# Designing a two-helix minibinder for an Rrf2 regulator

The target is an Rrf2 family transcriptional regulator from Candidatus Rokubacteria bacterium.

Target sequence: MRFFSQESFYGMAVMVALARHEPARPAGIEEIASAQDLPRSFVAKILQKLVRGGLVSSSRGRQRGYTLAVPAERITVRDILEVTEGADFFHRCMFRRRCGDEPTCFLHGIGAAIRTDLEARLKSLILADLARGEDLQGAVR

Starting binder: GKEEIKEALEEVEEEIEELEDMMEERIKKFKGSEIRREAGVFKAFMVILEVLKKLRDKLKKLLEQ

Predicted complex (target, then binder):
Amino acid sequence: MRFFSQESFYGMAVMVALARHEPARPAGIEEIASAQDLPRSFVAKILQKLVRGGLVSSSRGRQRGYTLAVPAERITVRDILEVTEGADFFHRCMFRRRCGDEPTCFLHGIGAAIRTDLEARLKSLILADLARGEDLQGAVR
Amino acid sequence: GKEEIKEALEEVEEEIEELEDMMEERIKKFKGSEIRREAGVFKAFMVILEVLKKLRDKLKKLLEQ
């Protein structure tokens, strides 16, 4: 069982791609899917989550496609994961155990501490910075 | 108990491996200047990987007690 879904991995990739995309022209779904080398149906599923989460706008009529709904400078990686994994992601058990059954186990406390550390680190990662490819050297030390 | 810690450790190690595999597959898909444009995705998941490795190390330490 995984802590992070493939939708979170590729959702991040889609968000970075949209942040790099020309703001005046919405990105089409075939364009996004081709650039990511992903099935169109999988990209559609990711985009619907991102739209429902308020991070992406879907345009119809005049210019059909997808754009960021919020400036990339105000979106964090934490925000993206909350949308792709669910609103309770940073508060639920990372091991998907029955935490309510045995709240005194070491896994509960360790899981909570790790989620707190993860949330803090991901709040510091701004989408606009990631789209520019700033300073990966030493960034994960 | 120790059984739960061992099971959790195995799951964390599997997650680390799966994440590393996905990142390696993405590197293969994108070449040259394309991979530089993907640097932000890798930065985000390198942070996640670092946290998962912290968790792995904490679980290993508990098994030694």

All structures and binding effects here are model predictions, so experiments might show something different.

## The hydrophobic face

With G40→W/L55→N, the binder likely ranks far below the starting design, our first template. Binder G40 only grazes target L130, whereas tryptophan presses against target F9, M12, A13, V16 and L130, and the neighboring V41 loses its grip on A13 and V16. Asparagine at 55 keeps target I114 but gives up F95. Crowding at one site and a polar group on a greasy surface could both contribute.

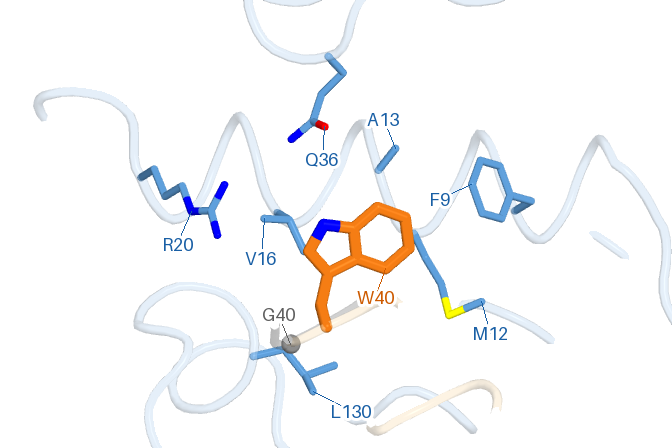
G40→W beside target F9, M12, A13, V16 and L130, with the old side chain gray, the new one orange and target residues blue. In every panel, a dashed line is a polar contact in that particular model; some don't hold up in repeat predictions, and the text doesn't count them.

For V12→M/M23→L, the predicted effect on binding is unfavorable. Binder V12 rests on target F3 and F95, while the longer methionine only brushes F95. Position 23 touches target F9 either way, which makes the lost valine packing the likelier cause.

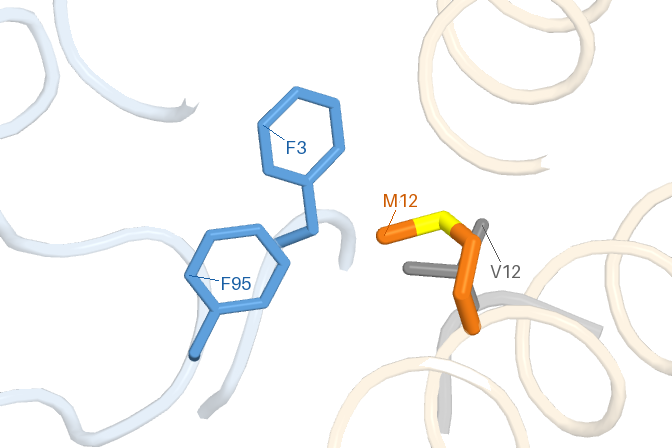
V12→M with target F3 and F95.

With R26→K/L55→M applied, binding is presumably reduced. Lysine trades the arginine's hydrogen bond to target Q36 for bonds to Q6 and Y10. Methionine keeps target F95 and I114 and adds M94, but binder K43, V51 and K58 each lose some packing. Neither mutation is clearly to blame.

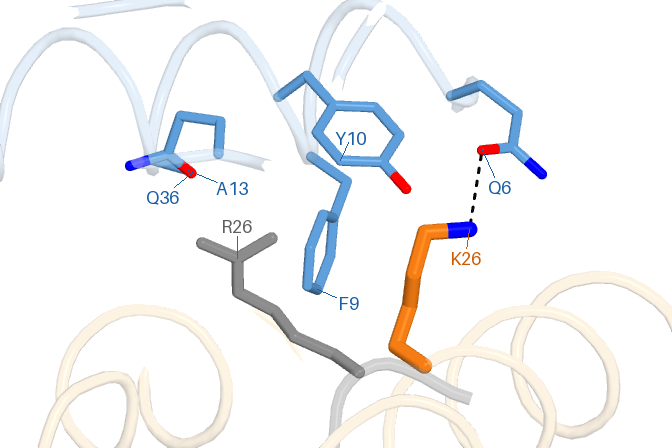
R26→K with target Q6, F9, Y10 and Q36.

## The target's N-terminus and the rim

The short version for E4→Q/E11→Y: likely no change in binding. Both glutamates make only glancing contact. Glutamine reaches target R97 and F106, and tyrosine lies against F3 and M94 through R96 while hydrogen-bonding to the M1 and F3 backbone. Binder K58 and L62 lose packing, perhaps offsetting those gains.

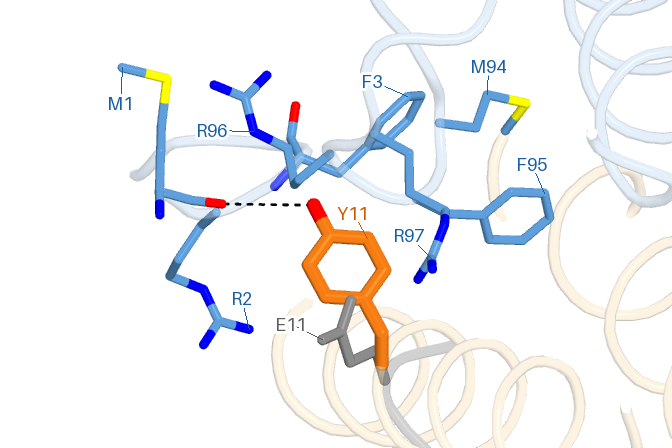
E11→Y with target M1, F3, M94, F95 and R96.

In a word, the prediction for E15→M/V51→L/K54→E is worse. Binder E15 hydrogen-bonds to the backbone of target F3 and F4, which methionine's side chain cannot do. Leucine at 51 adds target D117 to its contacts with L118 and R121. The charge reversal at 54 gains a salt bridge to R121, but turns the one with D117 into a like-charge pairing and loses I114. The missing backbone bonds are one plausible cost.

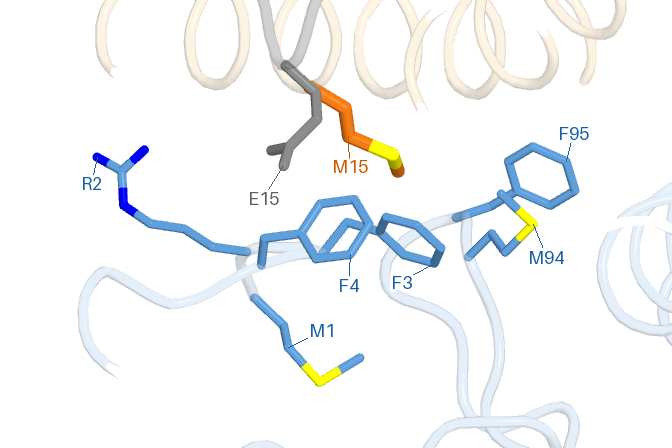
E15→M with target R2, F3, F4 and M94.

With E11→T/R26→K/A39→L, the binder likely ranks alongside the template. Threonine settles against target F95 and R96, lysine again bonds to Q6 and Y10, and leucine only skims L136 and V140. Lysine at 26 therefore seems tolerable, at least in this company.

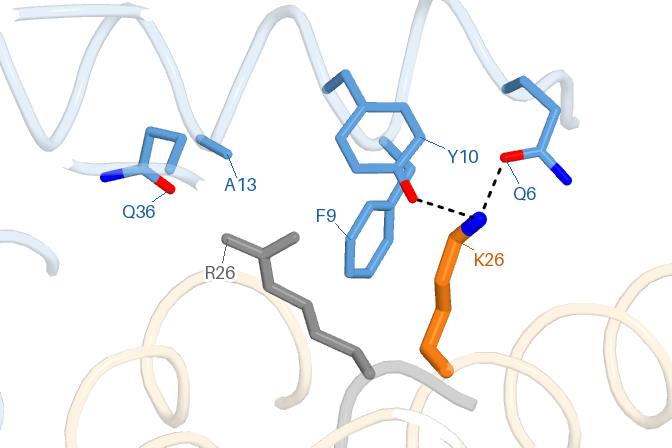
R26→K with target Q6, F9, Y10 and Q36.

E7→L/F30→I/L62→I comes out neutral for predicted binding. Binder position 7 has no lasting contact before or after, and position 30 loses only a faint touch on target A35 and Q36. Isoleucine at 62 leaves target F106 and barely reaches I110, suggesting that this end of helix 2 has some slack.

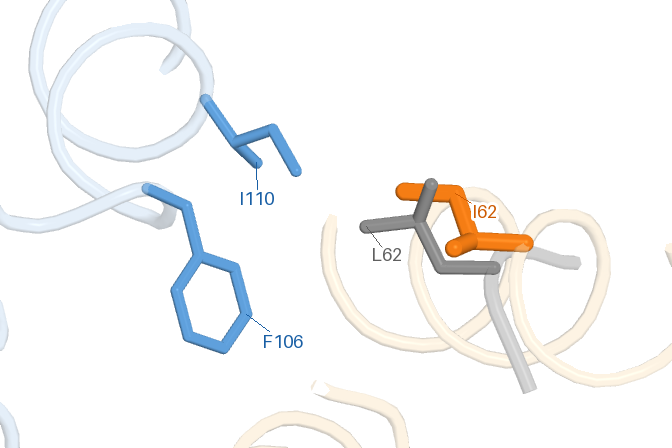
L62→I with target F106 and I110.

## Around the target's first helix

With E18→F/F30→L applied, binding is presumably enhanced, and this design becomes the template. Binder E18 hardly reaches target R2, but phenylalanine packs against R2 and S5. Nearby, binder L19 picks up target F4 and binder F42 picks up F9. Leucine at 30 makes no stable contact, so the ring covering more of the target is the likelier source of the gain, though the mutations arrive together.

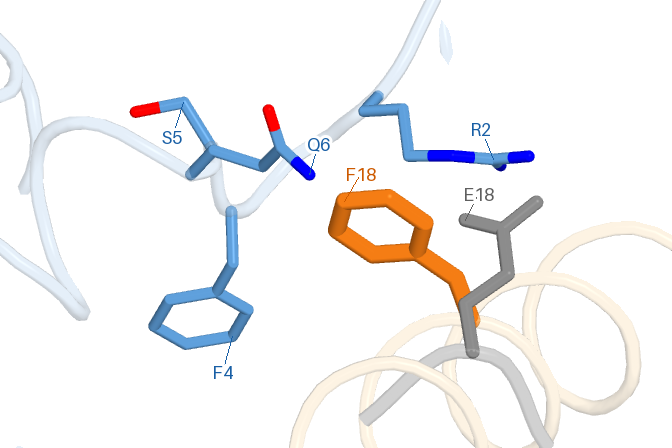
E18→F with target R2, F4, S5 and Q6.

The short version for R26→K/K29→E/L55→A: likely worse binding. Lysine keeps target F9 and Y10 but loses the hydrogen bonds to Q36. Position 29, only loosely near target D37 in this template, now just grazes Y10. Alanine keeps target I114 but is too short for M94 and F95, a plausible cost. All three replacements for L55 fall in designs predicted to be weaker, though none is tested alone.

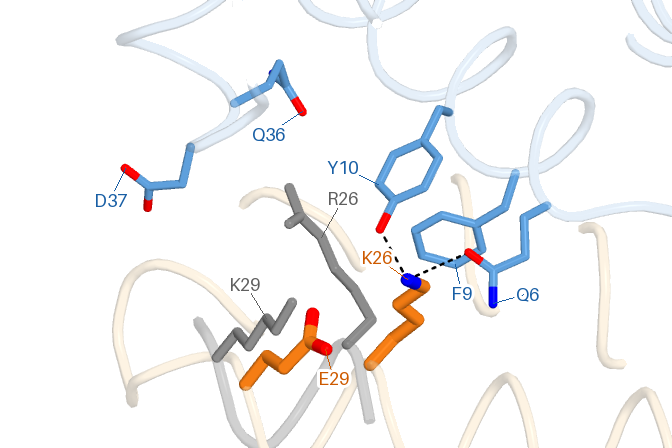
R26→K/K29→E with target F9, Y10, Q36 and D37.

The one-word forecast for E11→I/L19→V is neutral. In this template, binder E11 touches target R96 and forms a salt bridge with R97, and isoleucine exchanges both for packing on F95. The shorter valine nearly loses target F4. These may cancel, or neither may matter much.

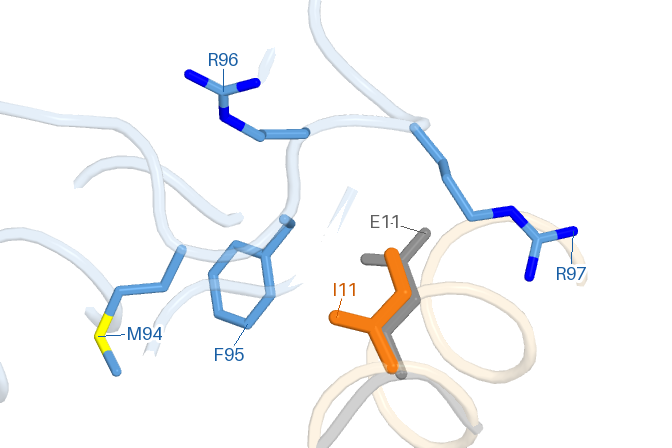
E11→I with target F95, R96 and R97.

With E11→I/M22→I/F45→Y, the binder likely ranks above the template, and all three mutations carry forward. I11 lies against target F95 and R96, again giving up the R97 salt bridge. Position 22 keeps target F9 and moves from Q6 to Y10. Tyrosine preserves the ring's packing on target F9 and M12 and adds a hydrogen bond to the F9 backbone, giving its hydroxyl a partner in a greasy setting. Since I11 also appears in a neutral step, positions 22 and 45 look the likelier contributors, but neither is isolated.

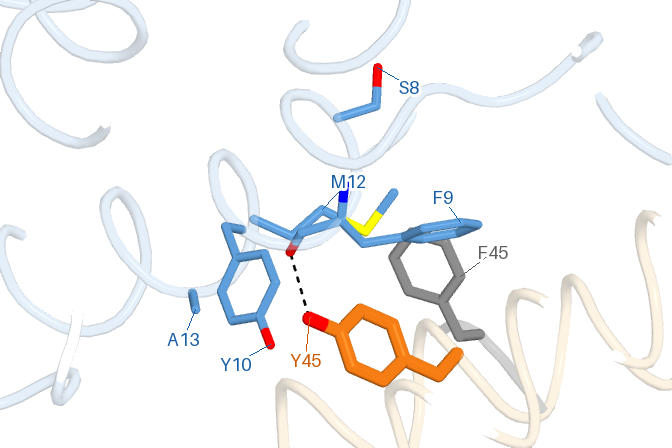
F45→Y with target S8, F9 and M12.

## Helix 2 and its neighbors

For V47→T/E50→A, the expected effect on binding is neutral. Threonine has much the same shape as valine and retains its packing on target R121 and L125. Alanine removes the salt bridge to R121, so that ion pair appears dispensable.

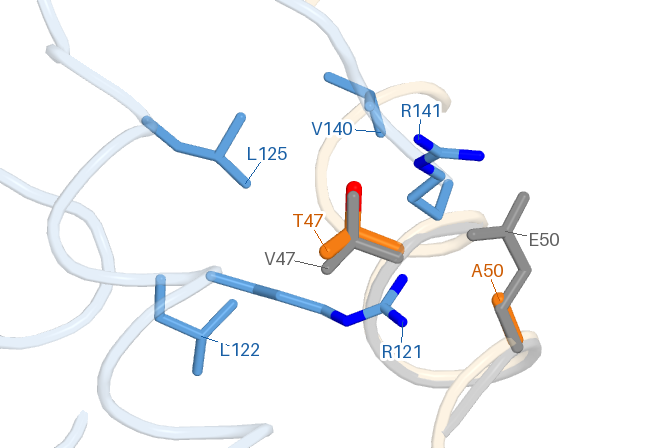
V47→T/E50→A with target R121 and L125.

With I5→L/A39→S/V41→W applied, binding is presumably reduced. Position 5 stays on target F106, while serine loses the alanine's contact with E134. Tryptophan keeps valine's partners, target A13 and V16, and adds M12 and a hydrogen bond to Q36. However, binder R37 loses target R20 and binder I48 loses M12. As at position 40, the bulky ring may displace its neighbors.

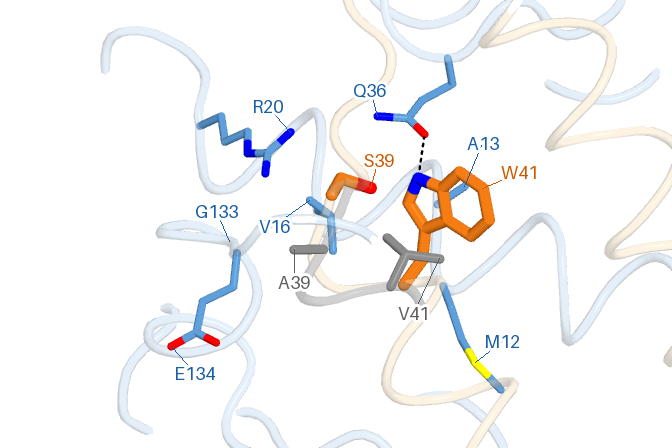
V41→W/A39→S with target M12, A13, V16, Q36 and E134.

The short version for F18→E/I22→M/V51→T: likely worse binding. Glutamate forms a salt bridge with target R2 but surrenders the ring's contacts with S5, Q6 and F9. Methionine shifts from target Y10 back to Q6, and threonine keeps L118 while hydrogen-bonding to R121 instead of packing against it. The result fits a preference for nonpolar coverage, without singling out one position.

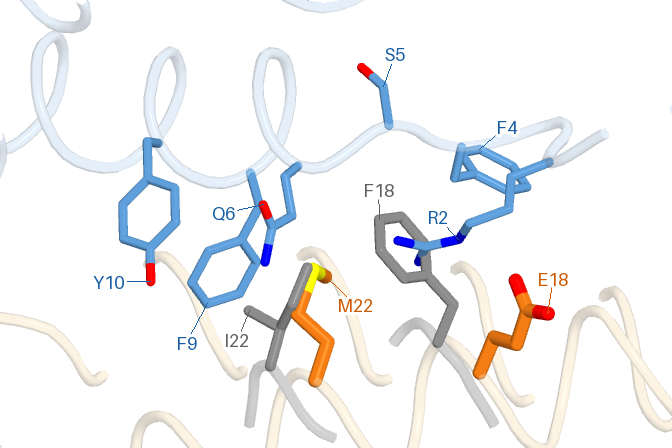
F18→E/I22→M with target R2, S5, Q6, F9 and Y10.

Summed up in a word, R37→E/V47→T is predicted to be neutral. Binder R37 sits against the like-charged target R20. Glutamate removes that repulsion and keeps the contact, but forms no salt bridge. Threonine again holds target R121 and L125. Charge at 37 seems to count for little.

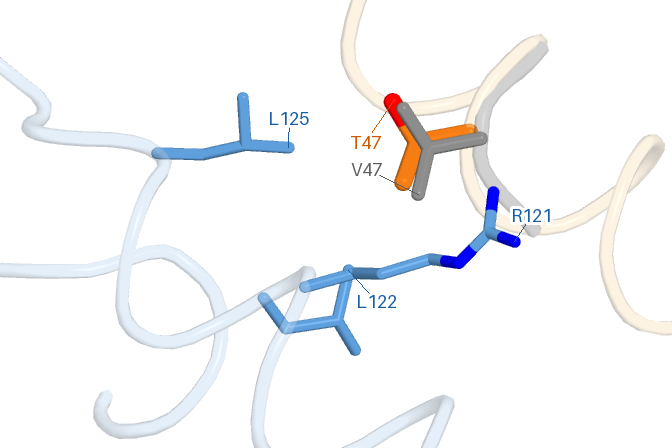
V47→T with target R121, L122 and L125.

With F18→W/A39→P/Y45→F, the binder likely ranks below the template. Tryptophan gains target F4 but loses F9. Proline moves from target E134 to L136 and may strain the binder's helix. Phenylalanine at 45 still packs on target F9 and M12 but cannot make the backbone hydrogen bond. Any of the three could contribute.

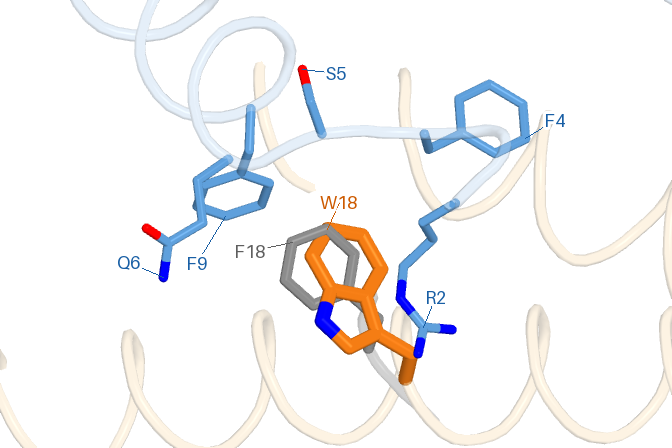
F18→W with target R2, F4, S5, Q6 and F9.

## What this target wants

The best design carries E11→I/E18→F/M22→I/F30→L/F45→Y. It is predicted to bind better than the start, with a confidently modelled interface.

Final binder: GKEEIKEALEIVEEEIEFLEDIMEERIKKLKGSEIRREAGVFKAYMVILEVLKKLRDKLKKLLEQ

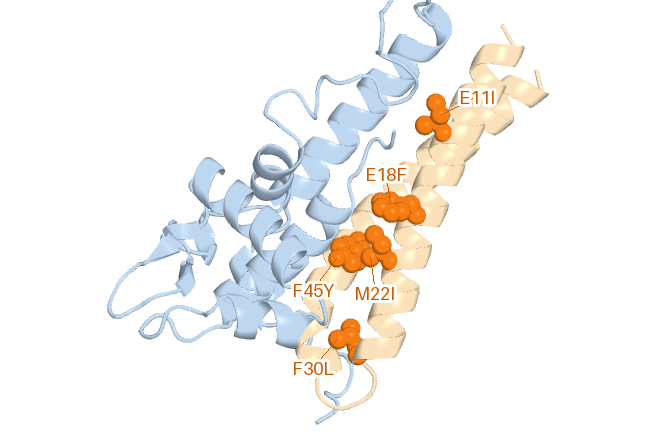
The final complex, with the target pale blue, the binder pale orange and side chains that differ from the start as orange spheres.

The predictions favor close-fitting, largely nonpolar coverage of target F9 and its neighbors, with phenylalanine at binder position 18, isoleucine at 22 and tyrosine at 45. Around target F95 and I114, they favor valine at 12 and leucine at 55, with valine at 51 against L118. The polar contacts that look worth keeping run from binder E15 and Y45 to the target's backbone. Most of these preferences are inferred from mutations made in groups.

Binder positions 7, 11, 30, 37, 47 and 50 appear more forgiving, and neither the salt bridge at 50 nor the charge at 37 seems important. The models argue against tryptophan at 40 or 41, where glycine and valine already fit, and against small or polar residues at 55. Methionine at 12 or 15 and proline at 39 also look best avoided.